# Mutating an antibody Fv against galactosyldiacylglycerol synthase

The target is a bacterial galactosyldiacylglycerol synthase, possibly a single domain of it.

Target sequence: MIVLTNKDTGIELGKITEAQLQFLVDQLEEESPTDTDYWLNRAELEILKENGADPELLALLEQGMGEAEDMEVSWARR

Starting Fv: VH: QVQLVQSGAEVKKPGASVKVSCKAFGYNFLNYTIHWVRQAPGQGLEWVGWIHPQVGIKNYAQKFQGRVTMTRDTSISTAYMELSRLRSDDTAVYYCARRQLSKMDDYIWGQGTMVTVSS VL: DIQMTQSPSSVSASVGDRVTIACRASESISNRLNWYQQRPGKAPQLLIYAASNLQSGVPSRFSGSGSGTDFTLTINSLQPEDFATYYCQQIRSVPWTFGGGTKLEIK

This is the structural model for those sequences.
Amino acid sequence: MIVLTNKDTGIELGKITEAQLQFLVDQLEEESPTDTDYWLNRAELEILKENGADPELLALLEQGMGEAEDMEVSWARR
Amino acid sequence: QVQLVQSGAEVKKPGASVKVSCKAFGYNFLNYTIHWVRQAPGQGLEWVGWIHPQVGIKNYAQKFQGRVTMTRDTSISTAYMELSRLRSDDTAVYYCARRQLSKMDDYIWGQGTMVTVSS
Amino acid sequence: DIQMTQSPSSVSASVGDRVTIACRASESISNRLNWYQQRPGKAPQLLIYAASNLQSGVPSRFSGSGSGTDFTLTINSLQPEDFATYYCQQIRSVPWTFGGGTKLEIK
């Protein structure tokens, strides 16, 4: 089970599947996934949507960002 | 080798347009945003905007809205910045720079393109 | 727009000196601040990202600190290659504004 956390607030955003995590890795990383932190802004959420992000994943990220212009997100396996 | 190579210097008259190119080498052009930054002679840096090459999403600084257009041709890994209705205070070196999506680091800069606007 | 005020605008120093450069944002930008070095006739190069993280390949004599509105770049034991202009940039909100720059000159 993979848990997303908003690093700016410390609040858990929710859980995602391995497939959803792999999508984030494919879109946002070129290196080893040992870097579990992502900096996301509104434009980057739109890029993920245009690249076929799962609606549940997008909703979780959008809800996590709320009214803010960006957020730092981390993931961890449990 | 990762690099960005920009088109050559331009001399333009007021009222004209200029289109600067930025060709990417050695990396997947689709996975990085391209930022444009300019610097007037003897002055500081000014952010113009950015484009994401894969999807074409872009943001421009408000100062340039209506005069700047950022595009790309993904088949030749090239980004473009076009600035219209040029005036003398648009004289500057125009840089492109790539940034990795979702990271605050990993900037690679082109060599710059001097654009001179004079009558 | 978020305004970035950088001070001093220039500083003279000797090889071996310690120099600090300040950058203040007109509103909180959390840690969304980058520092750049620009040598004459060259493109800028990233030194510090997210206020305090050293970019790969940057010497450890460079360090950054601060959060919110007040940020500092420190260069310990200046070397001849450090004489350049330094810029801060906020990346919190569009437009991603730069500070006015600090020119570091040899005394």

All structures and effects on binding described here are computed predictions, not measurements.

## H:H52Y

The first mutant replaces H:H52, a CDR-H2 histidine resting against target I47, with tyrosine. (H: and L: mark the heavy and light chains, target residues have no prefix, and each chain is numbered sequentially.)

Predicted affinity rises, and this mutant becomes the parent sequence. Tyrosine keeps the I47 contact, while H:I57 gains one with E50. The larger ring may fit better against this target helix.

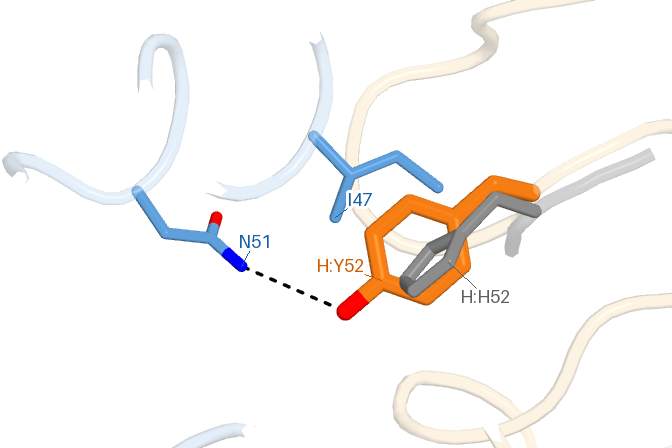
H:H52Y beside I47 and N51, with the old side chain gray, the new one orange and target residues blue. In every panel, a dashed line is a polar contact in that particular model; the discussion ignores those that don't recur across predictions.

## L:W96F

In CDR-L3, L:W96 lies against W39. With phenylalanine here, the Fv is predicted to bind more weakly, so tryptophan stays. The new ring only grazes W39 and N41 and is probably too small to cover that surface.

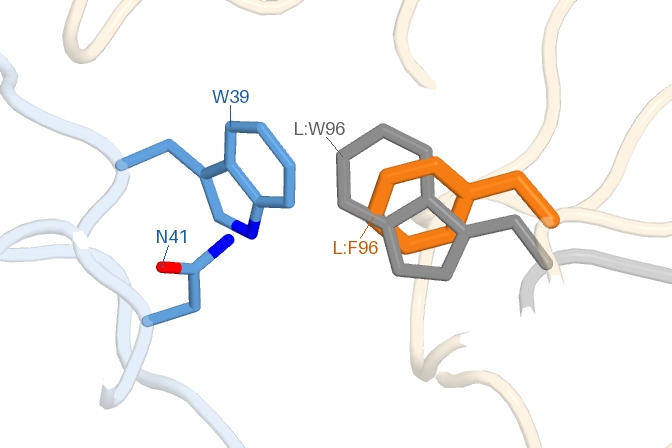
L:W96F with target W39 and N41.

## H:K103H and L:R92H

Histidine replaces both H:K103 in CDR-H3, which pairs with D35 and hydrogen-bonds to the D37 backbone, and L:R92 in CDR-L3, which pairs with D70.

Predicted affinity falls. Hydrogen bonds to D35 and D70 replace the salt bridges, suggesting a cost to offering these acids a mostly neutral side chain.

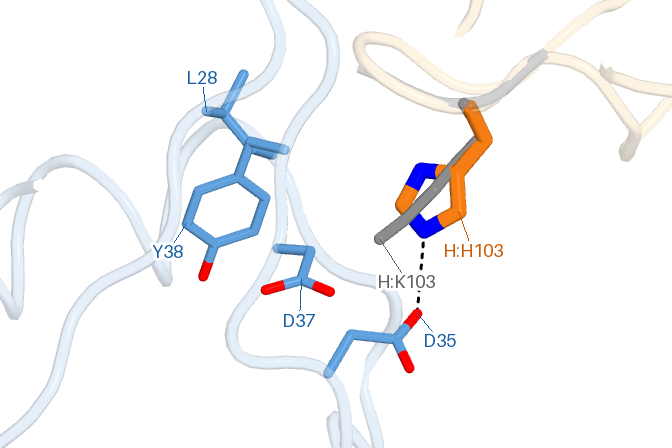
H:K103H among target L28, D35, D37 and Y38.

## H:Y32L and H:L101F

This mutant changes H:Y32 in CDR-H1, which hydrogen-bonds to E30, and H:L101 in CDR-H3, which touches E44 and I47.

The pair is expected to reduce affinity. Phenylalanine adds contact with L28, but leucine has no lasting partner, and H:S102 loses its backbone hydrogen bond to E44. The lost polar contacts may outweigh the extra packing.

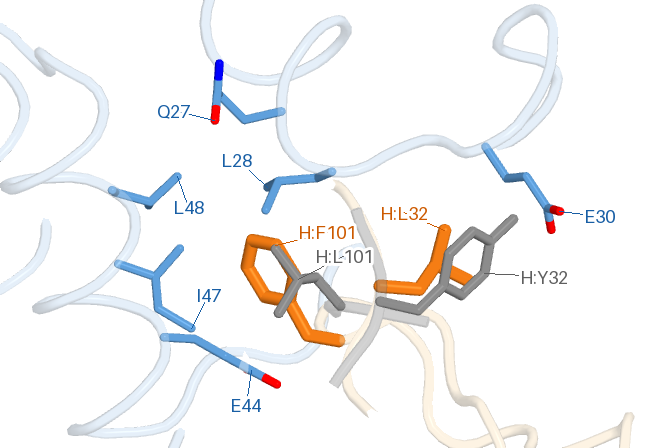
H:L101F and H:Y32L near target L28, E30, E44 and I47.

## H:K103H

The lysine that engages D35 and the D37 backbone now becomes histidine on its own. Predicted affinity decreases, and the parent sequence is kept.

Histidine bonds to the L28 backbone instead, while H:S102 loses its own bond there. The neighbours may compete for that site, leaving little compensation for the missing salt bridge.

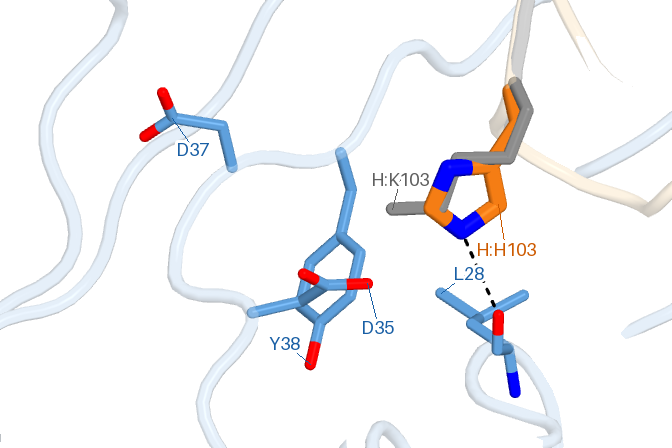
The single mutation H:K103H with L28, D35, D37 and Y38.

## H:Y32F and H:R99E

Phenylalanine removes the hydroxyl from H:Y32, the hydrogen-bond partner of E30. Glutamate reverses the charge of H:R99, the CDR-H3 salt-bridge partner of E44.

This mutant is predicted to bind more weakly. H:F32 touches E30 without bonding, H:E99 sits near the similarly charged E44, and L:W96 loses W39. Repulsion is a likely contributor, although neither mutation is tested separately.

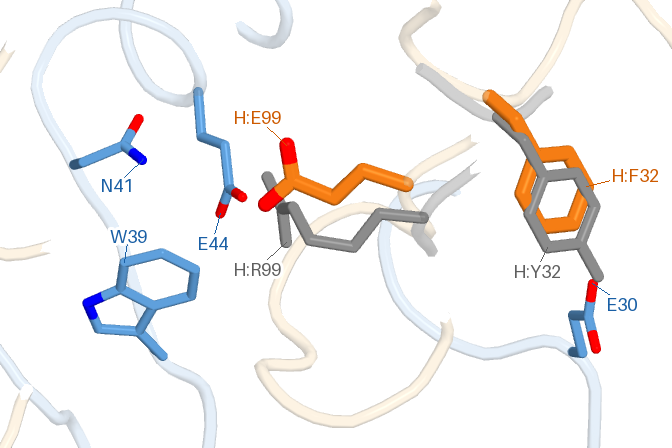
H:R99E and H:Y32F with target E30, W39, N41 and E44.

## H:Y32N, H:W50F and H:M104Y

Each heavy-chain CDR receives a mutation. In the parent sequence, H:Y32 bonds to E30, H:W50 covers A43 and I47, and H:M104 leans on W39.

Predicted affinity falls sharply. The Fv cannot be placed reliably on the target, so there are no contacts to explain the loss.

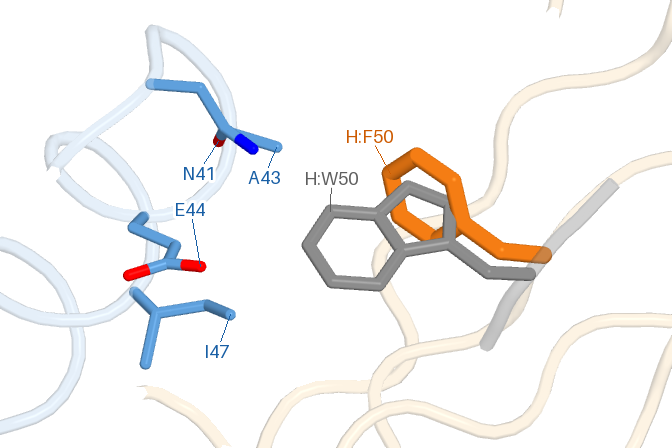
H:W50F overlaid on the parent's pose, near N41, A43, E44 and I47.

## H:Y52V

Valine, small and branched, replaces the tyrosine against I47. The mutation is expected to reduce affinity. Valine still reaches I47, but H:I57 loses both I47 and E50, suggesting that the ring helps position the rest of CDR-H2.

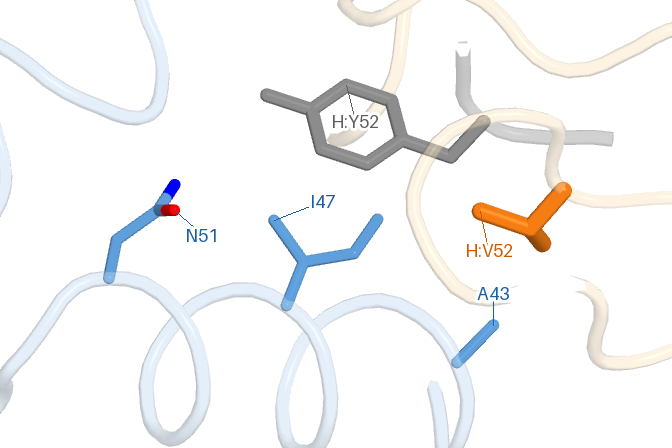
H:Y52V beside target A43, I47 and N51.

## H:Q54I and L:R32S

Isoleucine replaces H:Q54 in CDR-H2, which hydrogen-bonds to N51. Serine replaces L:R32 in CDR-L1, which forms salt bridges with D8 and D70.

Predicted affinity decreases greatly, and no dependable binding arrangement emerges. Removing a positive charge from an acidic patch is a plausible cause, but H:Q54I could also contribute.

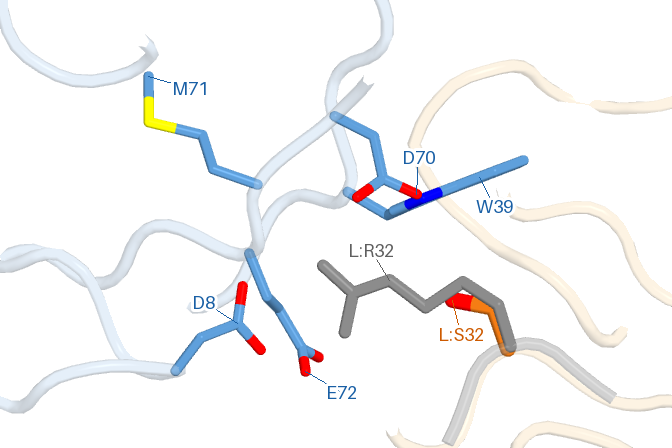
L:R32S overlaid on the parent's pose, near D8, W39, D70 and E72.

## H:S102G and H:K103H

H:S102 touches L28 and Y38, hydrogen-bonds to the L28 backbone, and uses its own backbone to bond with E44 and the W39 backbone. It becomes glycine, while H:K103, the partner of D35 and D37, becomes histidine.

The mutant is predicted to bind more tightly and becomes the parent sequence. Glycine preserves the bonds to W39 and E44. Histidine hydrogen-bonds to D35 and the L28 backbone while nestling against D35 and Y38. Elsewhere, H:L101 reaches L28 and L:N31 bonds to E72.

Since H:K103H alone lowers predicted affinity, glycine makes the difference in this pairing. Removing the serine side chain probably gives histidine room to settle.

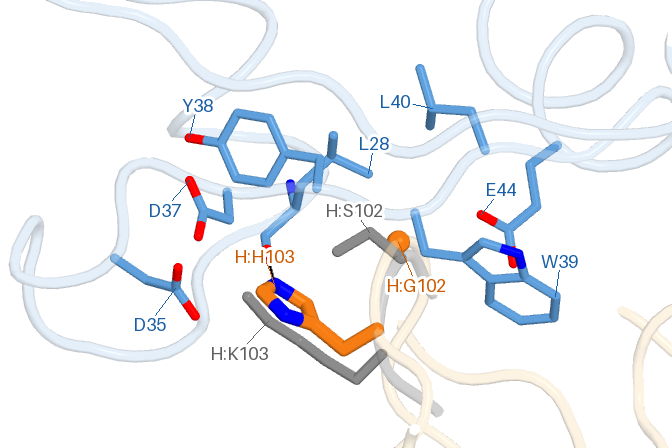
H:S102G and H:K103H among L28, D35, Y38, W39 and E44.

## H:Q54K, H:Y107I and L:S30L

Of the residues replaced here, H:Q54 hydrogen-bonds to N51, H:Y107 in CDR-H3 has no persistent target contact, and L:S30 in CDR-L1 just brushes D8.

Predicted affinity increases, and all three mutations enter the parent sequence. L:L30 now rests against D8, H:K54 only skims N51, and H:I107 still lacks a partner. Leucine's packing or lysine's charge near an acidic target may help, but their effects cannot be separated.

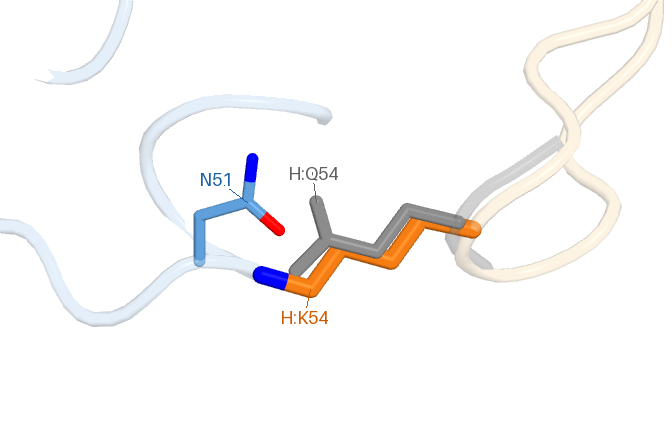
H:Q54K beside target N51.

## H:D105H

Histidine replaces H:D105, a CDR-H3 residue with no stable hold on the target. Predicted affinity is essentially unchanged, and the parent sequence keeps aspartate. Histidine finds no partner either, which probably explains the tolerance.

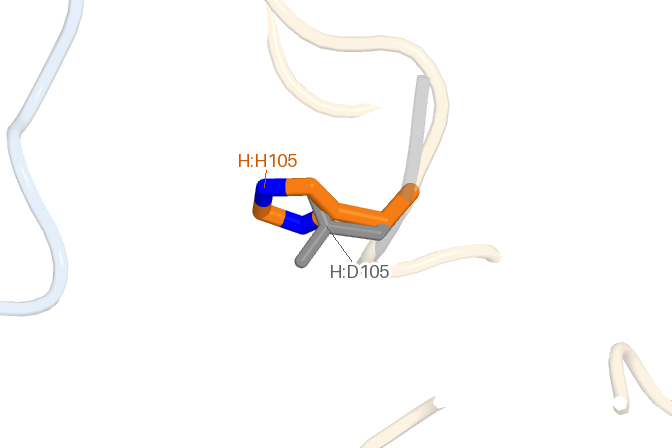
H:D105H, with no target residue close enough to draw.

## H:Y52K, H:G102K and L:I91V

Lysines replace H:Y52, which now bonds to N51 as well as touching I47, and H:G102, whose backbone bonds to W39 and E44. Valine shortens L:I91, a CDR-L3 contact of W39.

A steep fall in predicted affinity follows. The modelled complex is too uncertain to interpret, although crowding at H:102 is one possible cause.

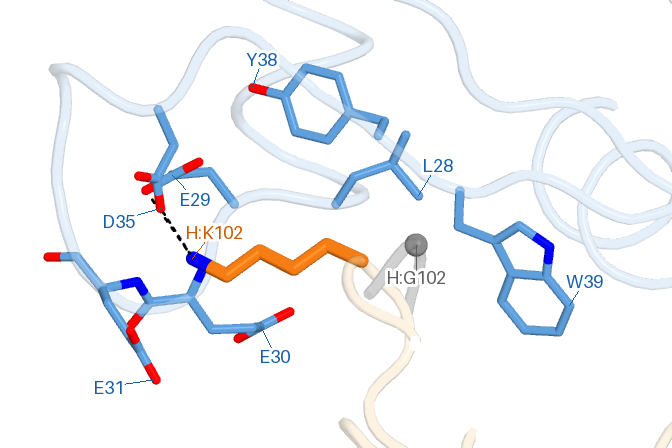
H:G102K with target residues including L28, E30, D35, Y38 and W39.

## H:Y52I

Isoleucine takes over from the tyrosine that contacts I47 and N51. The Fv is predicted to bind more weakly.

Isoleucine retains I47 but not the N51 bond. H:W50 also loses I47, and H:Y32 its bond to E30. As with valine, hydrophobic contact alone seems insufficient to support the neighbouring residues.

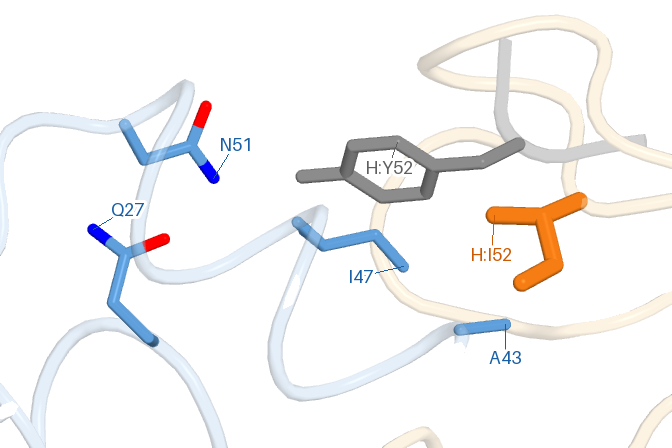
H:Y52I near target Q27, A43, I47 and N51.

## H:Y32Q, L:R32S and L:I91H

These mutations alter H:Y32, which bonds to and lies against E30; L:R32, now paired with D8, D70 and E72; and L:I91, beside W39.

Together they are expected to reduce affinity greatly. The Fv shifts, glutamine has no lasting contact, and serine scarcely reaches W39 and D70. Histidine still meets W39, but other contacts with E69 and E72 disappear. Losing the arginine may unmoor the light chain, though its role is not isolated.

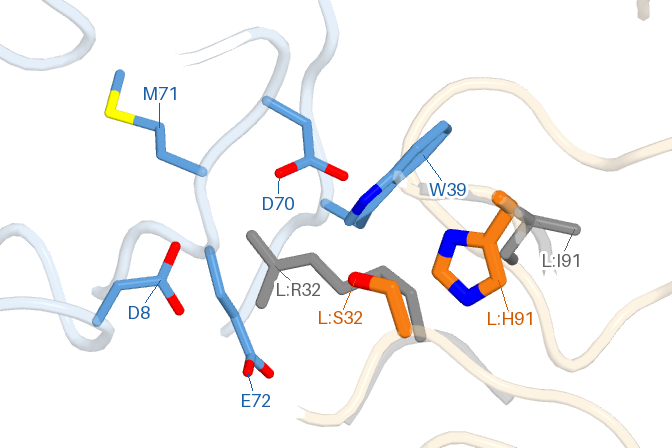
L:R32S and L:I91H with D8, W39, D70, M71 and E72.

## H:Y52T and H:R99N

Threonine replaces H:Y52 at I47 and N51, while asparagine replaces H:R99, which lies along W39 and pairs with E44.

Predicted affinity decreases. Threonine keeps only I47, asparagine hardly reaches W39, and H:W50 loses I47. A new backbone bond from L:V94 to E69 apparently cannot offset the missing packing and salt bridge.

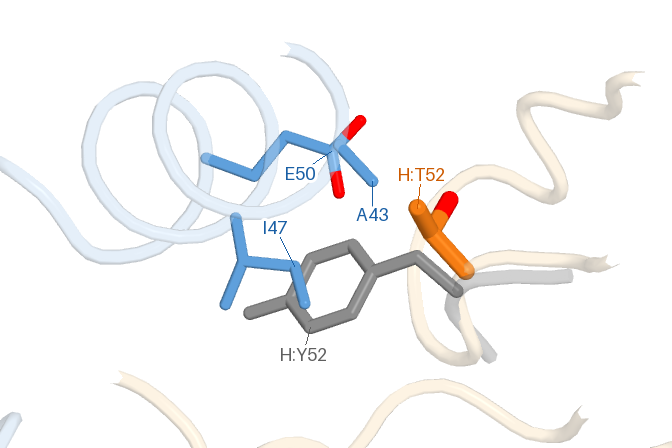
H:Y52T near A43, I47 and E50, with the parent overlaid on the mutant's pose.

## H:Y52S, H:I57R and H:G102L

Serine replaces the tyrosine at I47 and N51, arginine replaces H:I57, also against I47, and leucine replaces the glycine bonded to W39 and E44.

This mutant is predicted to bind far more weakly. Yet serine retains I47, arginine forms salt bridges with E46 and E50, and leucine keeps the backbone bonds while touching Q27, Y38 and L48. These contacts do not explain the loss. Strain is possible, since H:Y32 moves from E30 to E29 and H:Q100 loses its bond to the L28 backbone.

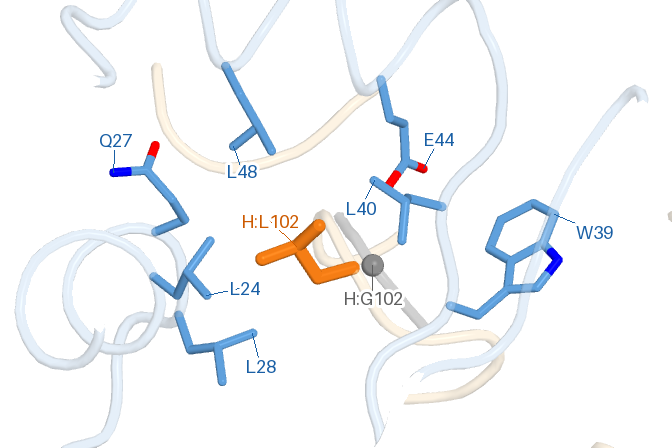
H:G102L among target residues including Q27, L28, W39, E44 and L48.

## The mutations carried forward

The best design combines H:H52Y, H:Q54K, H:S102G, H:K103H, H:Y107I and L:S30L. It is predicted to bind far more tightly than the starting Fv, with a confidently modelled interface.

Final Fv: VH: QVQLVQSGAEVKKPGASVKVSCKAFGYNFLNYTIHWVRQAPGQGLEWVGWIYPKVGIKNYAQKFQGRVTMTRDTSISTAYMELSRLRSDDTAVYYCARRQLGHMDDIIWGQGTMVTVSS VL: DIQMTQSPSSVSASVGDRVTIACRASESILNRLNWYQQRPGKAPQLLIYAASNLQSGVPSRFSGSGSGTDFTLTINSLQPEDFATYYCQQIRSVPWTFGGGTKLEIK

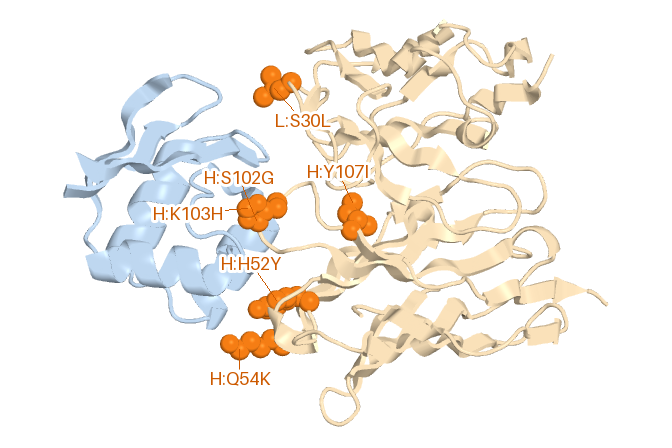
The final complex, with the target pale blue, the Fv pale orange and mutated side chains as orange spheres.

## What this target wants from a binder

The predictions favor hydrophobic cover for W39, supplied by H:M104, L:I91 and L:W96, where tryptophan outperforms phenylalanine. Around I47, the favored design uses H:W50, H:Y52, H:I57 and H:L101. Tyrosine at H:52 fares better than histidine, valine or isoleucine.

For the surrounding acids, the predictions favor arginines: H:R99 at E44, L:R32 at D8, D70 and E72, and L:R92 at D70. H:Y32 offers E30 a hydrogen bond. Every mutant altering these positions loses predicted affinity, though each carries other mutations too.

Beside the W39 strand, the favored pair is H:G102 with H:H103, which preserves backbone bonding while apparently making room for the ring. The predictions argue against shrinking the aromatic contacts, removing the arginines, placing an acid near E44 and, less certainly, adding bulk at H:102, even when that creates new contacts.